Student: The target is a bacterial HPr family phosphocarrier protein: MKTYMLDLNSIDRVKGFVSAIEKFDGYFDIATGRYVVDAKSIMGIFSMDLNRKIEFRILETNAQISEVEAAIAPYLA

The starting antibody Fv, numbered sequentially along each chain, is: VH: QVQLQESGPGLVKPSETLSVTCTVSGGSISDRYTNWGWIRQPPGKGLEWIGSIYVARSTTYNPSLKSRVTISVDTSKNQFSLKLSSVTAADTAVYYCAREPWLPVGEFLYELLYIVDHWGQGTLVTVSS VL: DIQMTQSPSTLSASVGDSVTITCRASQSIDDDLAWYQQKPGKAPKLLIYKADTLQSGVPSRFSGSGSGTEFTLTISSLQPDDFATYYCQQDYTPNYTFGQGTKLEIK

Co-folded model of the target and the binder:
């Protein structure tokens, strides 16, 4: 499982991030502490405390990891 | 309703590998917000967690068993399996498979918990020559 | 490892009594404590999680309380079906552990 730290401190960044990863098949999560949400769920992400440390997780995908990494690069912390 | 059923040989010789398979019905082992675990209970004794696996195949093991234990998943059969190598009489126990669901919080979030809401029936594995 | 210690080891009671079982953790585990009931020859059954939340389908005569290091399971108005072994379990860490058990016997 690969993990990355994100900065999602604005509505535009959340929208851009979700748009960027929606194209990939697989399981992707956003986590803060013990709380977890589907990374493709824009409503789920807005339900989180986005002022906390935001972790993006690649759980399982058939996509090239380098392509996922490139897509999320603008949103890295 | 989710049901779990253990299967495997009831007798294993010392130094060999113990193997138990859990078949899940009424739900998917690939459920994104659920871990799957193994717990054992020596006859007349308490409960000991062996290890758990998450759908992304990340695995957590009891540190005292870590060098001897492997948990694996076969999604096509909706099964997960335990292997415990180099067994001794101390490994004689009832082996339970376990469902460890995360807790929904509101409409969109899950809280990661490590509680067991469904247990298999248990299978006794005896280590004897 | 977080050690969970139950007391008493054995408890005798009559139908209609109220009993309390205690569980102590070797460190603070917040409210991350569950209780299970196990009858002979059967798998454990989840009763309570998050220290005080009843699992669906569990009678309200079961209740839990506590936080930090000290927790209790209370069974009010004991029924014949309640004579079993009870285990507490911390879920504060992924490496979860159980208490040694408390056997509740009919007097």
């Amino acid at each position: 499982m690969k993990t990355y730290m994100l900065d999602l401190n604005s509505i535009d960044r959340v929208k851009g991030f979700v748009s960027a990863i929606e194209k990939f098949d697989g399981y992707f999560d956003i986590a803060t502490g013990r709380y977890v949400v589907d990374a493709k769920s824009i409503m789920g992400i807005f339900s989180m405390d986005l002022n906390r440390k935001i972790e993006f997780r690649i759980l399982e995908t058939n996509a090239q990891i380098s392509e996922v990494e490139a897509a999320i690069a603008p949103y890295l912390a | 309703q989710v049901q779990l059923q253990e299967s495997g040989p009831g007798l294993v010789k010392p130094s060999e590998t113990l193997s138990v398979t859990c078949t899940v019905s009424g739900g998917s082992i690939s459920d994104r917000y659920t871990n799957w675990g193994w717990i054992r209970q020596p006859p007349g004794k308490g409960l000991e967690w062996i290890g758990s696996i998450y759908v992304a195949r990340s695995t957590t093991y009891n540190p005292s068993l870590k060098s001897r234990v492997t948990i694996s998943v076969d999604t096509s059969k909706n099964q997960f399996s335990l292997k415990l190598s180099s067994v001794t009489a101390a490994d004689t126990a009832v082996y339970y498979c376990a469902r460890e669901p995360w807790l929904p919080v509101g409409e969109f979030l899950y809280e990661l918990l490590y509680i067991v809401d469904h247990w298999g029936q248990g299978t006794l594995v005896t280590v004897s020559s | 490892d977080i050690q969970m210690t139950q007391s008493p080891s054995t408890l005798s009671a009559s139908v209609g009594d109220s009993v309390t079982i205690t569980c102590r953790a070797s460190q603070s585990i917040d409210d991350d404590l569950a209780w299970y009931q196990q009858k002979p020859g059967k798998a454990p059954k989840l009763l309570i999680y998050k220290a005080d939340t009843l699992q669906s389908g569990v009678p309200s005569r079961f209740s839990g309380s506590g936080s930090g290091t000290e927790f209790t399971l209370t069974i009010s108005s004991l029924q014949p079906d309640d004579f079993a072994t009870y285990y507490c379990q911390q879920d504060y860490t992924p490496n979860y552990t159980f208490g040694q058990g408390t056997k509740l016997e009919i007097k």

Tutor: All structures and binding effects here are computed, so none should be taken as an experimental result.

Student: What happens with heavy-chain V to T at position 55 and L to H at position 113?

Tutor: The pair is predicted to be neutral and is not kept. T55 grazes target L59 instead of E60. H113 gains a hydrogen bond to target R34, and heavy-chain R57 a salt bridge to target E60, without evident benefit.

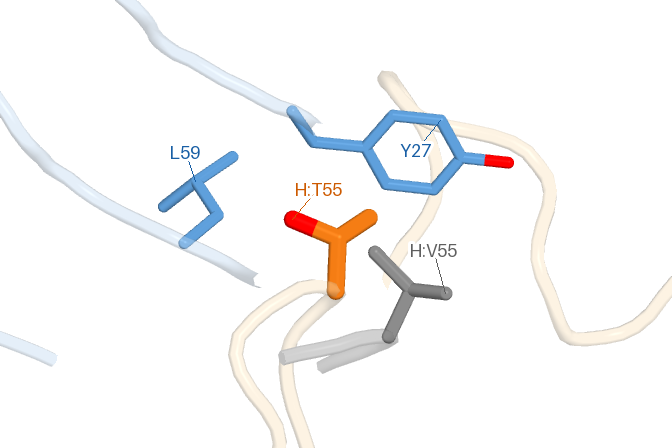
Heavy-chain V to T at position 55 near target Y27 and L59, with the old side chain gray, the new orange and the target blue. Only one of the repeated predictions is pictured each time, with dashes for its possible hydrogen bonds; only those that persist from model to model count as bonds in the text.

Student: And heavy-chain Y to L at position 110?

Tutor: That is predicted to be deleterious. Both residues make the same backbone hydrogen bond with target V36, so the contacts do not explain the loss.

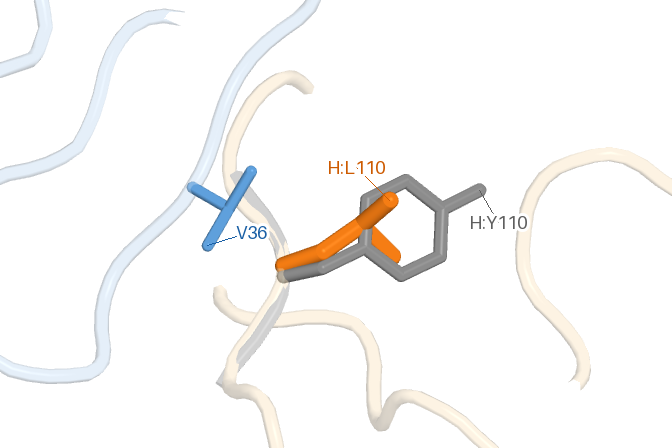
Heavy-chain Y to L at position 110, beside target V36.

Student: What about heavy-chain Y to S at position 33 and Y to F at position 54?

Tutor: The prediction is neutral, so neither is adopted. Position 33 loses its hydrogen bond to the target D38 backbone, and position 54 its contact with target L59, suggesting that neither interaction is essential.

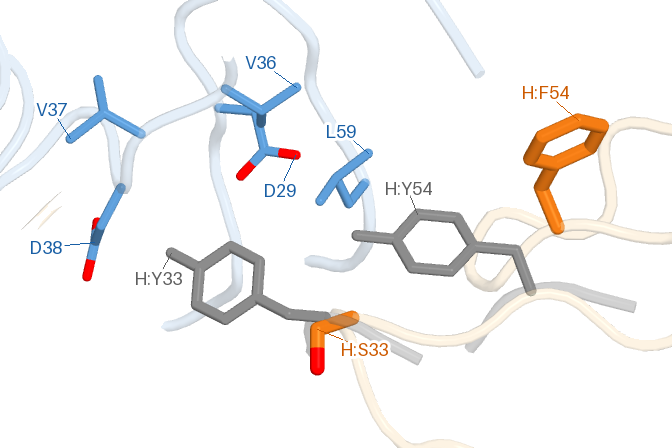
Heavy-chain Y to S at position 33 and Y to F at position 54, near target D38 and L59.

Student: Suppose heavy-chain Y goes to W at position 54, and L to Y at position 109?

Tutor: Together they are predicted to be strongly deleterious. Y54 lies against target L59, and L109 against target V37, S47 and M48. The larger rings may crowd these sites, but the candidate cannot be placed reliably enough to tell.

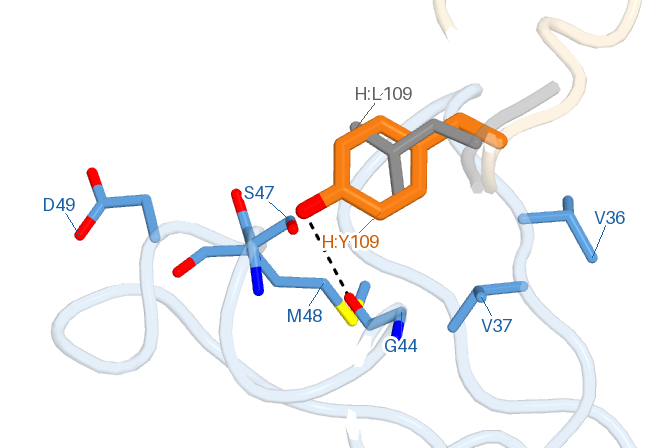
Heavy-chain L to Y at position 109, near target V37, S47 and M48.

Student: What if heavy-chain L to Y at position 109 comes with light-chain D to E at position 91?

Tutor: This candidate is predicted to be deleterious. Y109 keeps the leucine's partners and adds hydrogen bonds to the backbone of target S47 and M48. Light-chain position 91 still only brushes target R34, which gains a salt bridge from heavy-chain E111. Extra polar contacts do not guarantee improvement.

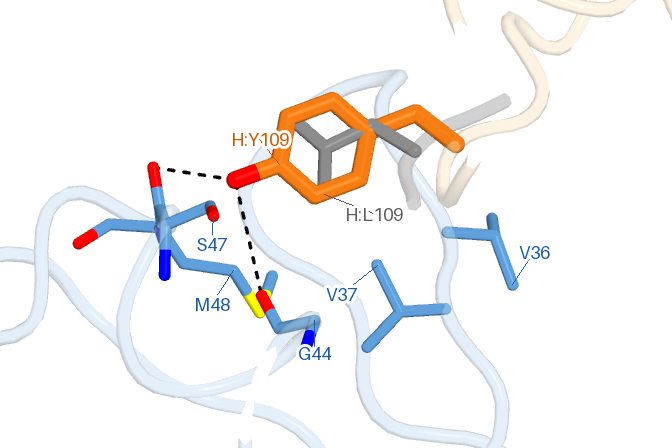
Heavy-chain L to Y at position 109, among target V37, G44, S47 and M48.

Student: How about heavy-chain S to G at position 30 and Y to F at position 33?

Tutor: A neutral effect is predicted, and the starting design stays. Position 30 remains marginal to target Y27. Lacking a hydroxyl, F33 loses the hydrogen bond to the target D38 backbone, which again looks dispensable.

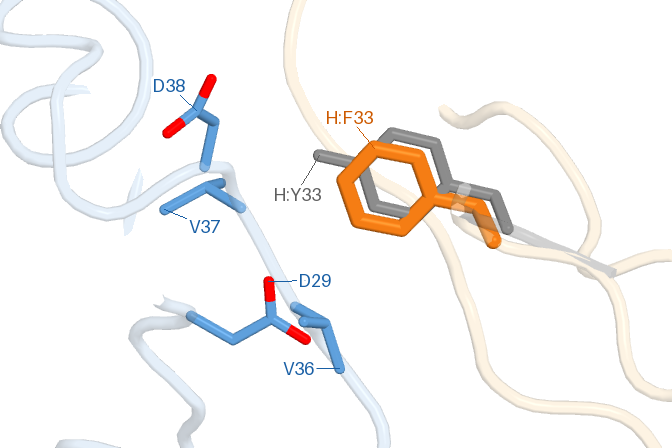
Heavy-chain Y to F at position 33, near target D29, V36, V37 and D38.

Student: And heavy-chain L to F at position 109 alone?

Tutor: It is predicted to be deleterious. The ring still meets target S47 and M48 but trades V37 for Y35. A branched aliphatic side chain probably fits beside V37 better than a flat ring.

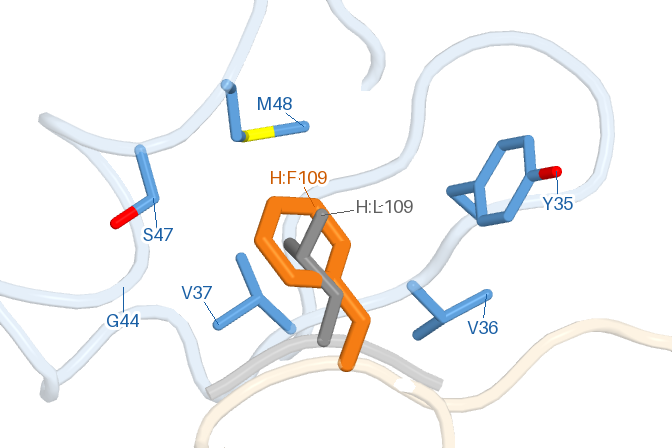
Heavy-chain L to F at position 109, near target Y35, V37, S47 and M48.

Student: What comes of heavy-chain V to I at position 105 with light-chain D to Y at position 32?

Tutor: They are predicted to be strongly beneficial, giving the best design so far. Light-chain Y32 replaces a salt bridge to target R34 with a hydrogen bond and packing, and the light-chain Y92 backbone also bonds to R34. Heavy-chain position 105 leaves target Y35, while heavy-chain L109 picks up Y35 and releases S47. A ring lying against arginine is a plausible source of the gain, though neither edit is isolated.

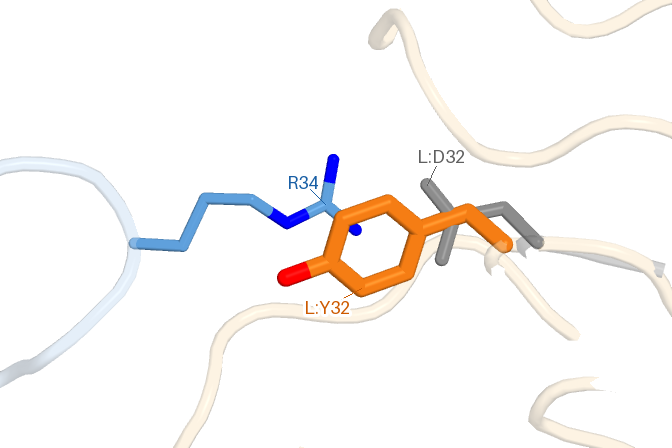
Light-chain D to Y at position 32, beside target R34.

Student: From there, what about heavy-chain L to E at position 109 and Y to N at position 114?

Tutor: The predicted effect is strongly deleterious. E109 keeps target V37 and hydrogen-bonds to S47, but loses Y35 and M48. N114 gives up most of the tyrosine's contact with target R34. Charge on a largely nonpolar patch and reduced packing could both contribute.

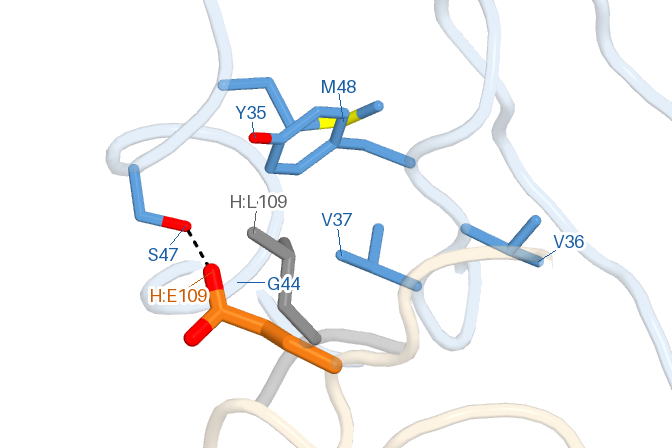
Heavy-chain L to E at position 109, near target Y35, V37, S47 and M48.

Student: And heavy-chain D to K at position 31 with L to R at position 112?

Tutor: This pair is predicted to be beneficial and is carried forward. Position 31 has no lasting target contact either way. R112 preserves the backbone bonds to target R34, adds one to the G33 backbone and rests against V36, despite the like charge of target R57 nearby. Heavy-chain R57 also bonds to the target L59 backbone. Arginine's reach may help, but K31 could contribute indirectly.

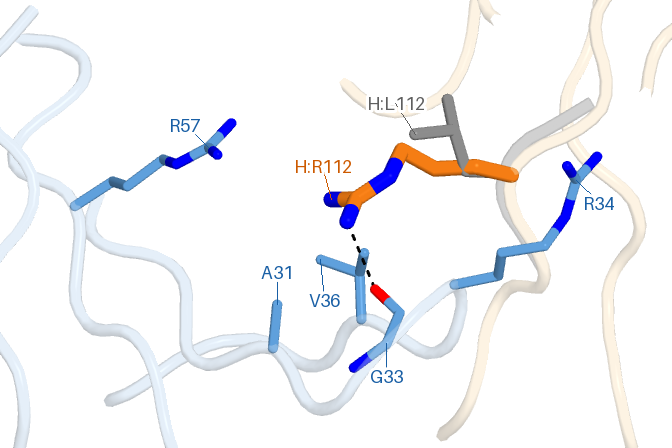
Heavy-chain L to R at position 112, near target G33, R34, V36 and R57.

Student: How do heavy-chain R to P at position 112 and Y to W at position 114 fare?

Tutor: They are predicted to be strongly deleterious. P112 loses the bond to target G33 and the backbone-to-backbone bond with R34, consistent with proline lacking an amide hydrogen. Position 114 only skims R34 before and after. The salt bridge to R34 passes from light-chain D91 to heavy-chain E111.

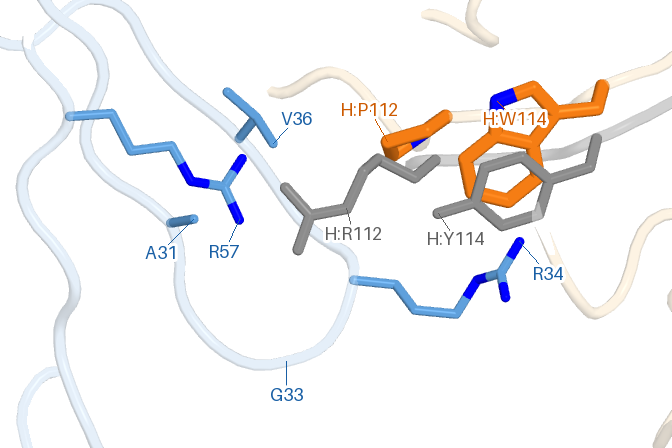
Heavy-chain R to P at position 112 and Y to W at position 114, near target G33, R34 and V36.

Student: What about heavy-chain R to F at position 32 with light-chain Y to W at position 92?

Tutor: A strongly deleterious effect is predicted. Heavy-chain R32 forms salt bridges with target D29 and D38 and a hydrogen bond to the F28 backbone. F32 only lies against target Y27 and L59. Light-chain W92 retains the backbone bond to target R34, so the lost arginine is the likelier cause.

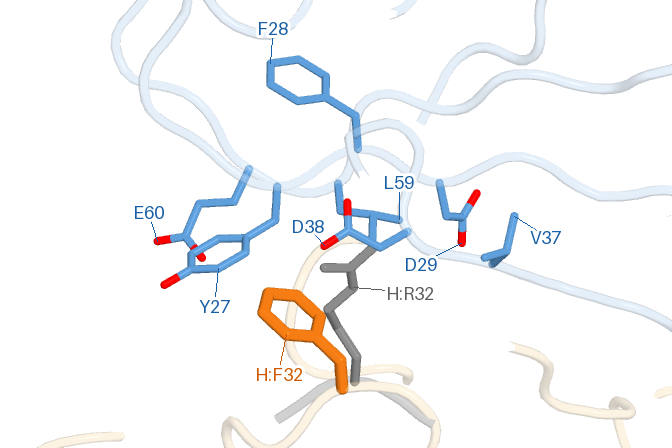
Heavy-chain R to F at position 32, near target Y27, F28, D29 and D38.

Student: And heavy-chain R to P at position 32 with Y to T at position 110?

Tutor: That combination is predicted to be deleterious. P32 retains only target Y27, leaving the aspartates without their cationic partner. T110 keeps its backbone bond to target V36, but so does the unfavorable leucine there, so either edit could be responsible.

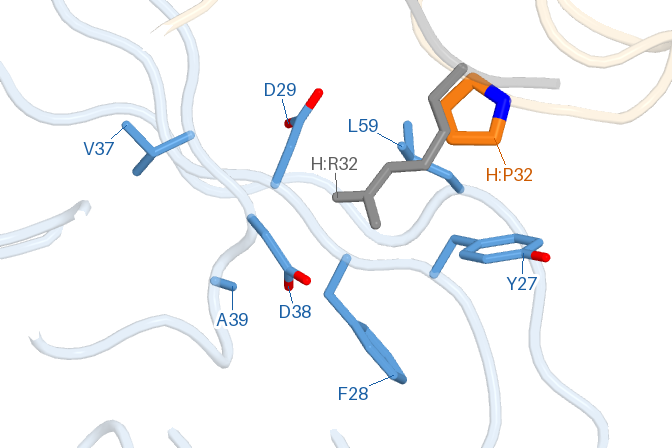
Heavy-chain R to P at position 32, near target Y27, D29 and D38.

Student: What does heavy-chain L to F at position 109 do in the best design so far?

Tutor: Here too it is predicted to be deleterious. Leucine now contacts target V37 and S47, whereas phenylalanine contacts Y35, S47 and M48. Losing V37 is the common thread.

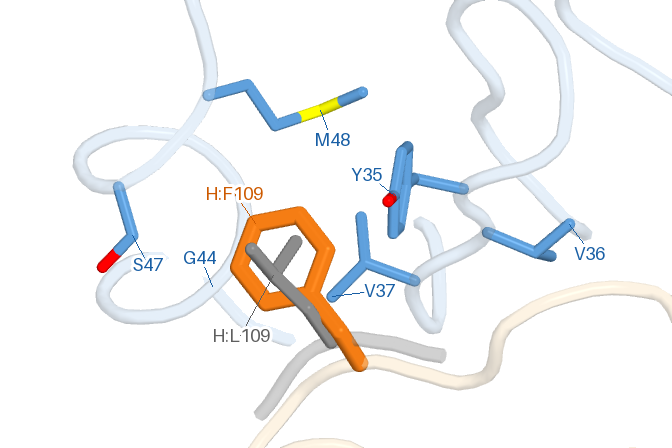
Heavy-chain L to F at position 109, among target Y35, V37, S47 and M48.

Student: How about heavy-chain S to I at position 58?

Tutor: The edit is predicted to be beneficial and joins the best design so far. Serine hardly reaches target M1, while isoleucine nestles against it, probably burying more nonpolar surface.

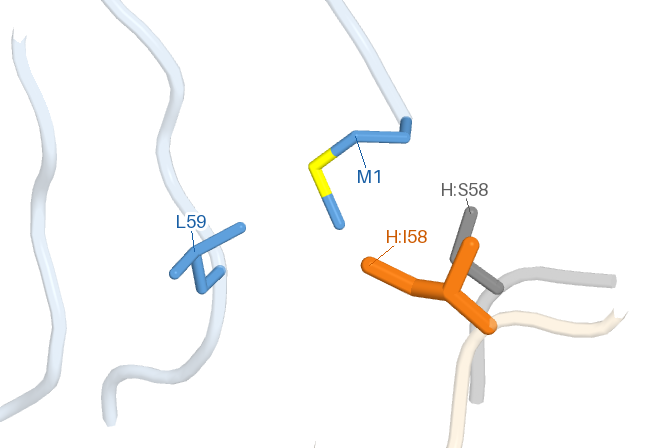
Heavy-chain S to I at position 58, near target M1 and L59.

Student: And heavy-chain R to Q at position 32 with I to L at position 58?

Tutor: The prediction is deleterious. L58 still meets target M1. Q32 contacts target Y27 and L59 but loses the D38 salt bridge and F28 backbone bond, suggesting that polarity alone cannot replace arginine.

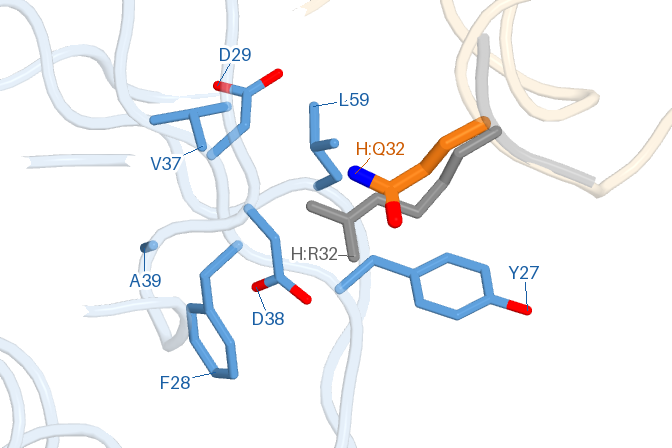
Heavy-chain R to Q at position 32, near target Y27, F28, D38 and L59.

Student: What about heavy-chain Y to F at position 54 and R to T at position 112?

Tutor: These are predicted to be deleterious. F54 stays against target L59. T112 holds on to target R34 but loses G33 and V36. Since F54 appears in an earlier neutral pair, the shorter threonine is the stronger suspect.

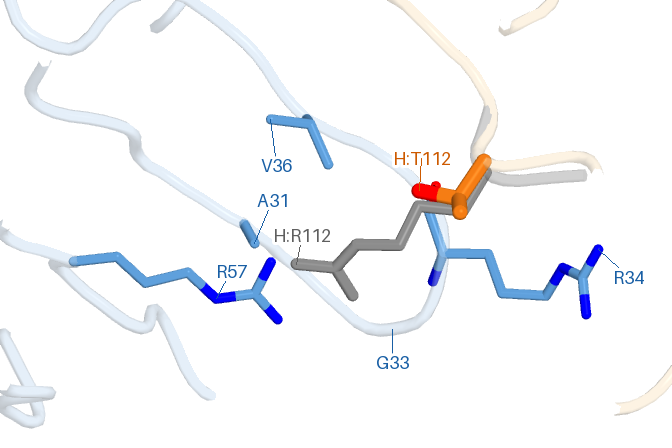
Heavy-chain R to T at position 112, near target G33, R34 and V36.

Student: And heavy-chain W to V at position 102 with F to L at position 108?

Tutor: This candidate is predicted to be strongly deleterious. L108 still covers target M43 and G44, but V102 no longer reaches V36. Heavy-chain R32 loses its bond to target F28, and light-chain Y32 its bond to target R34. Removing bulky rings may shift the whole interface.

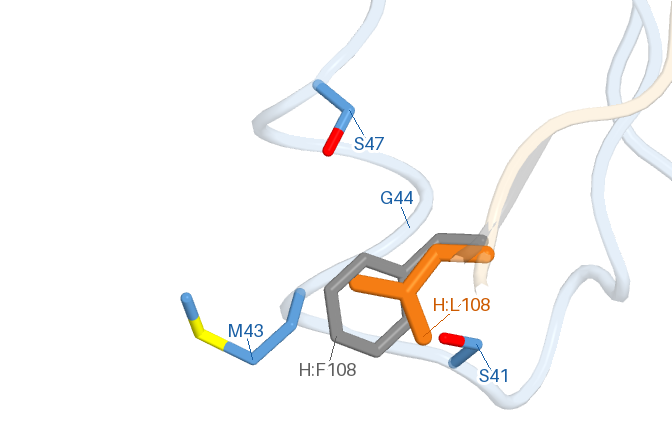
Heavy-chain F to L at position 108, near target M43 and G44.

Student: Which design comes out best overall?

Tutor: The one with heavy-chain K31, I58, I105 and R112 and light-chain Y32. Its modelled interface is confident, and its edits together are predicted to be strongly beneficial relative to the start.

Its sequence is: VH: QVQLQESGPGLVKPSETLSVTCTVSGGSISKRYTNWGWIRQPPGKGLEWIGSIYVARITTYNPSLKSRVTISVDTSKNQFSLKLSSVTAADTAVYYCAREPWLPIGEFLYERLYIVDHWGQGTLVTVSS VL: DIQMTQSPSTLSASVGDSVTITCRASQSIDDYLAWYQQKPGKAPKLLIYKADTLQSGVPSRFSGSGSGTEFTLTISSLQPDDFATYYCQQDYTPNYTFGQGTKLEIK

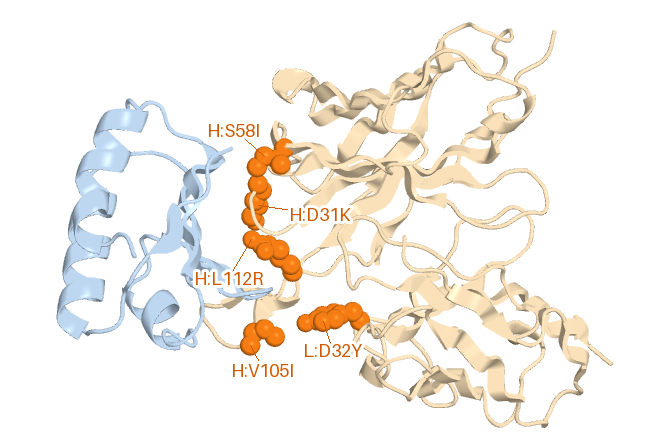
The final complex, with the target pale blue, the binder pale orange and side chains differing from the start as orange spheres.

Student: So what does this target want from a binder?

Tutor: The predictions favor backbone pairing from heavy-chain positions 110 and 112 to target V36 and R34, with tyrosine at 110 and a long arginine at 112. Target R34 appears to suit light-chain Y32, supported by light-chain D91 and the Y92 backbone. The acidic patch around target D38 favors arginine at heavy-chain position 32.

For packing, they favor heavy-chain L109 against target V37, heavy-chain I58 against target M1, and keeping heavy-chain W102 and F108 over target V36 and M43. Heavy-chain position 33 looks tolerant. Although several of these edits appear only in pairs, the predictions argue against rings or a negative charge at heavy-chain 109, proline at 112, uncharged residues at heavy-chain 32, and shrinking 102 and 108 together.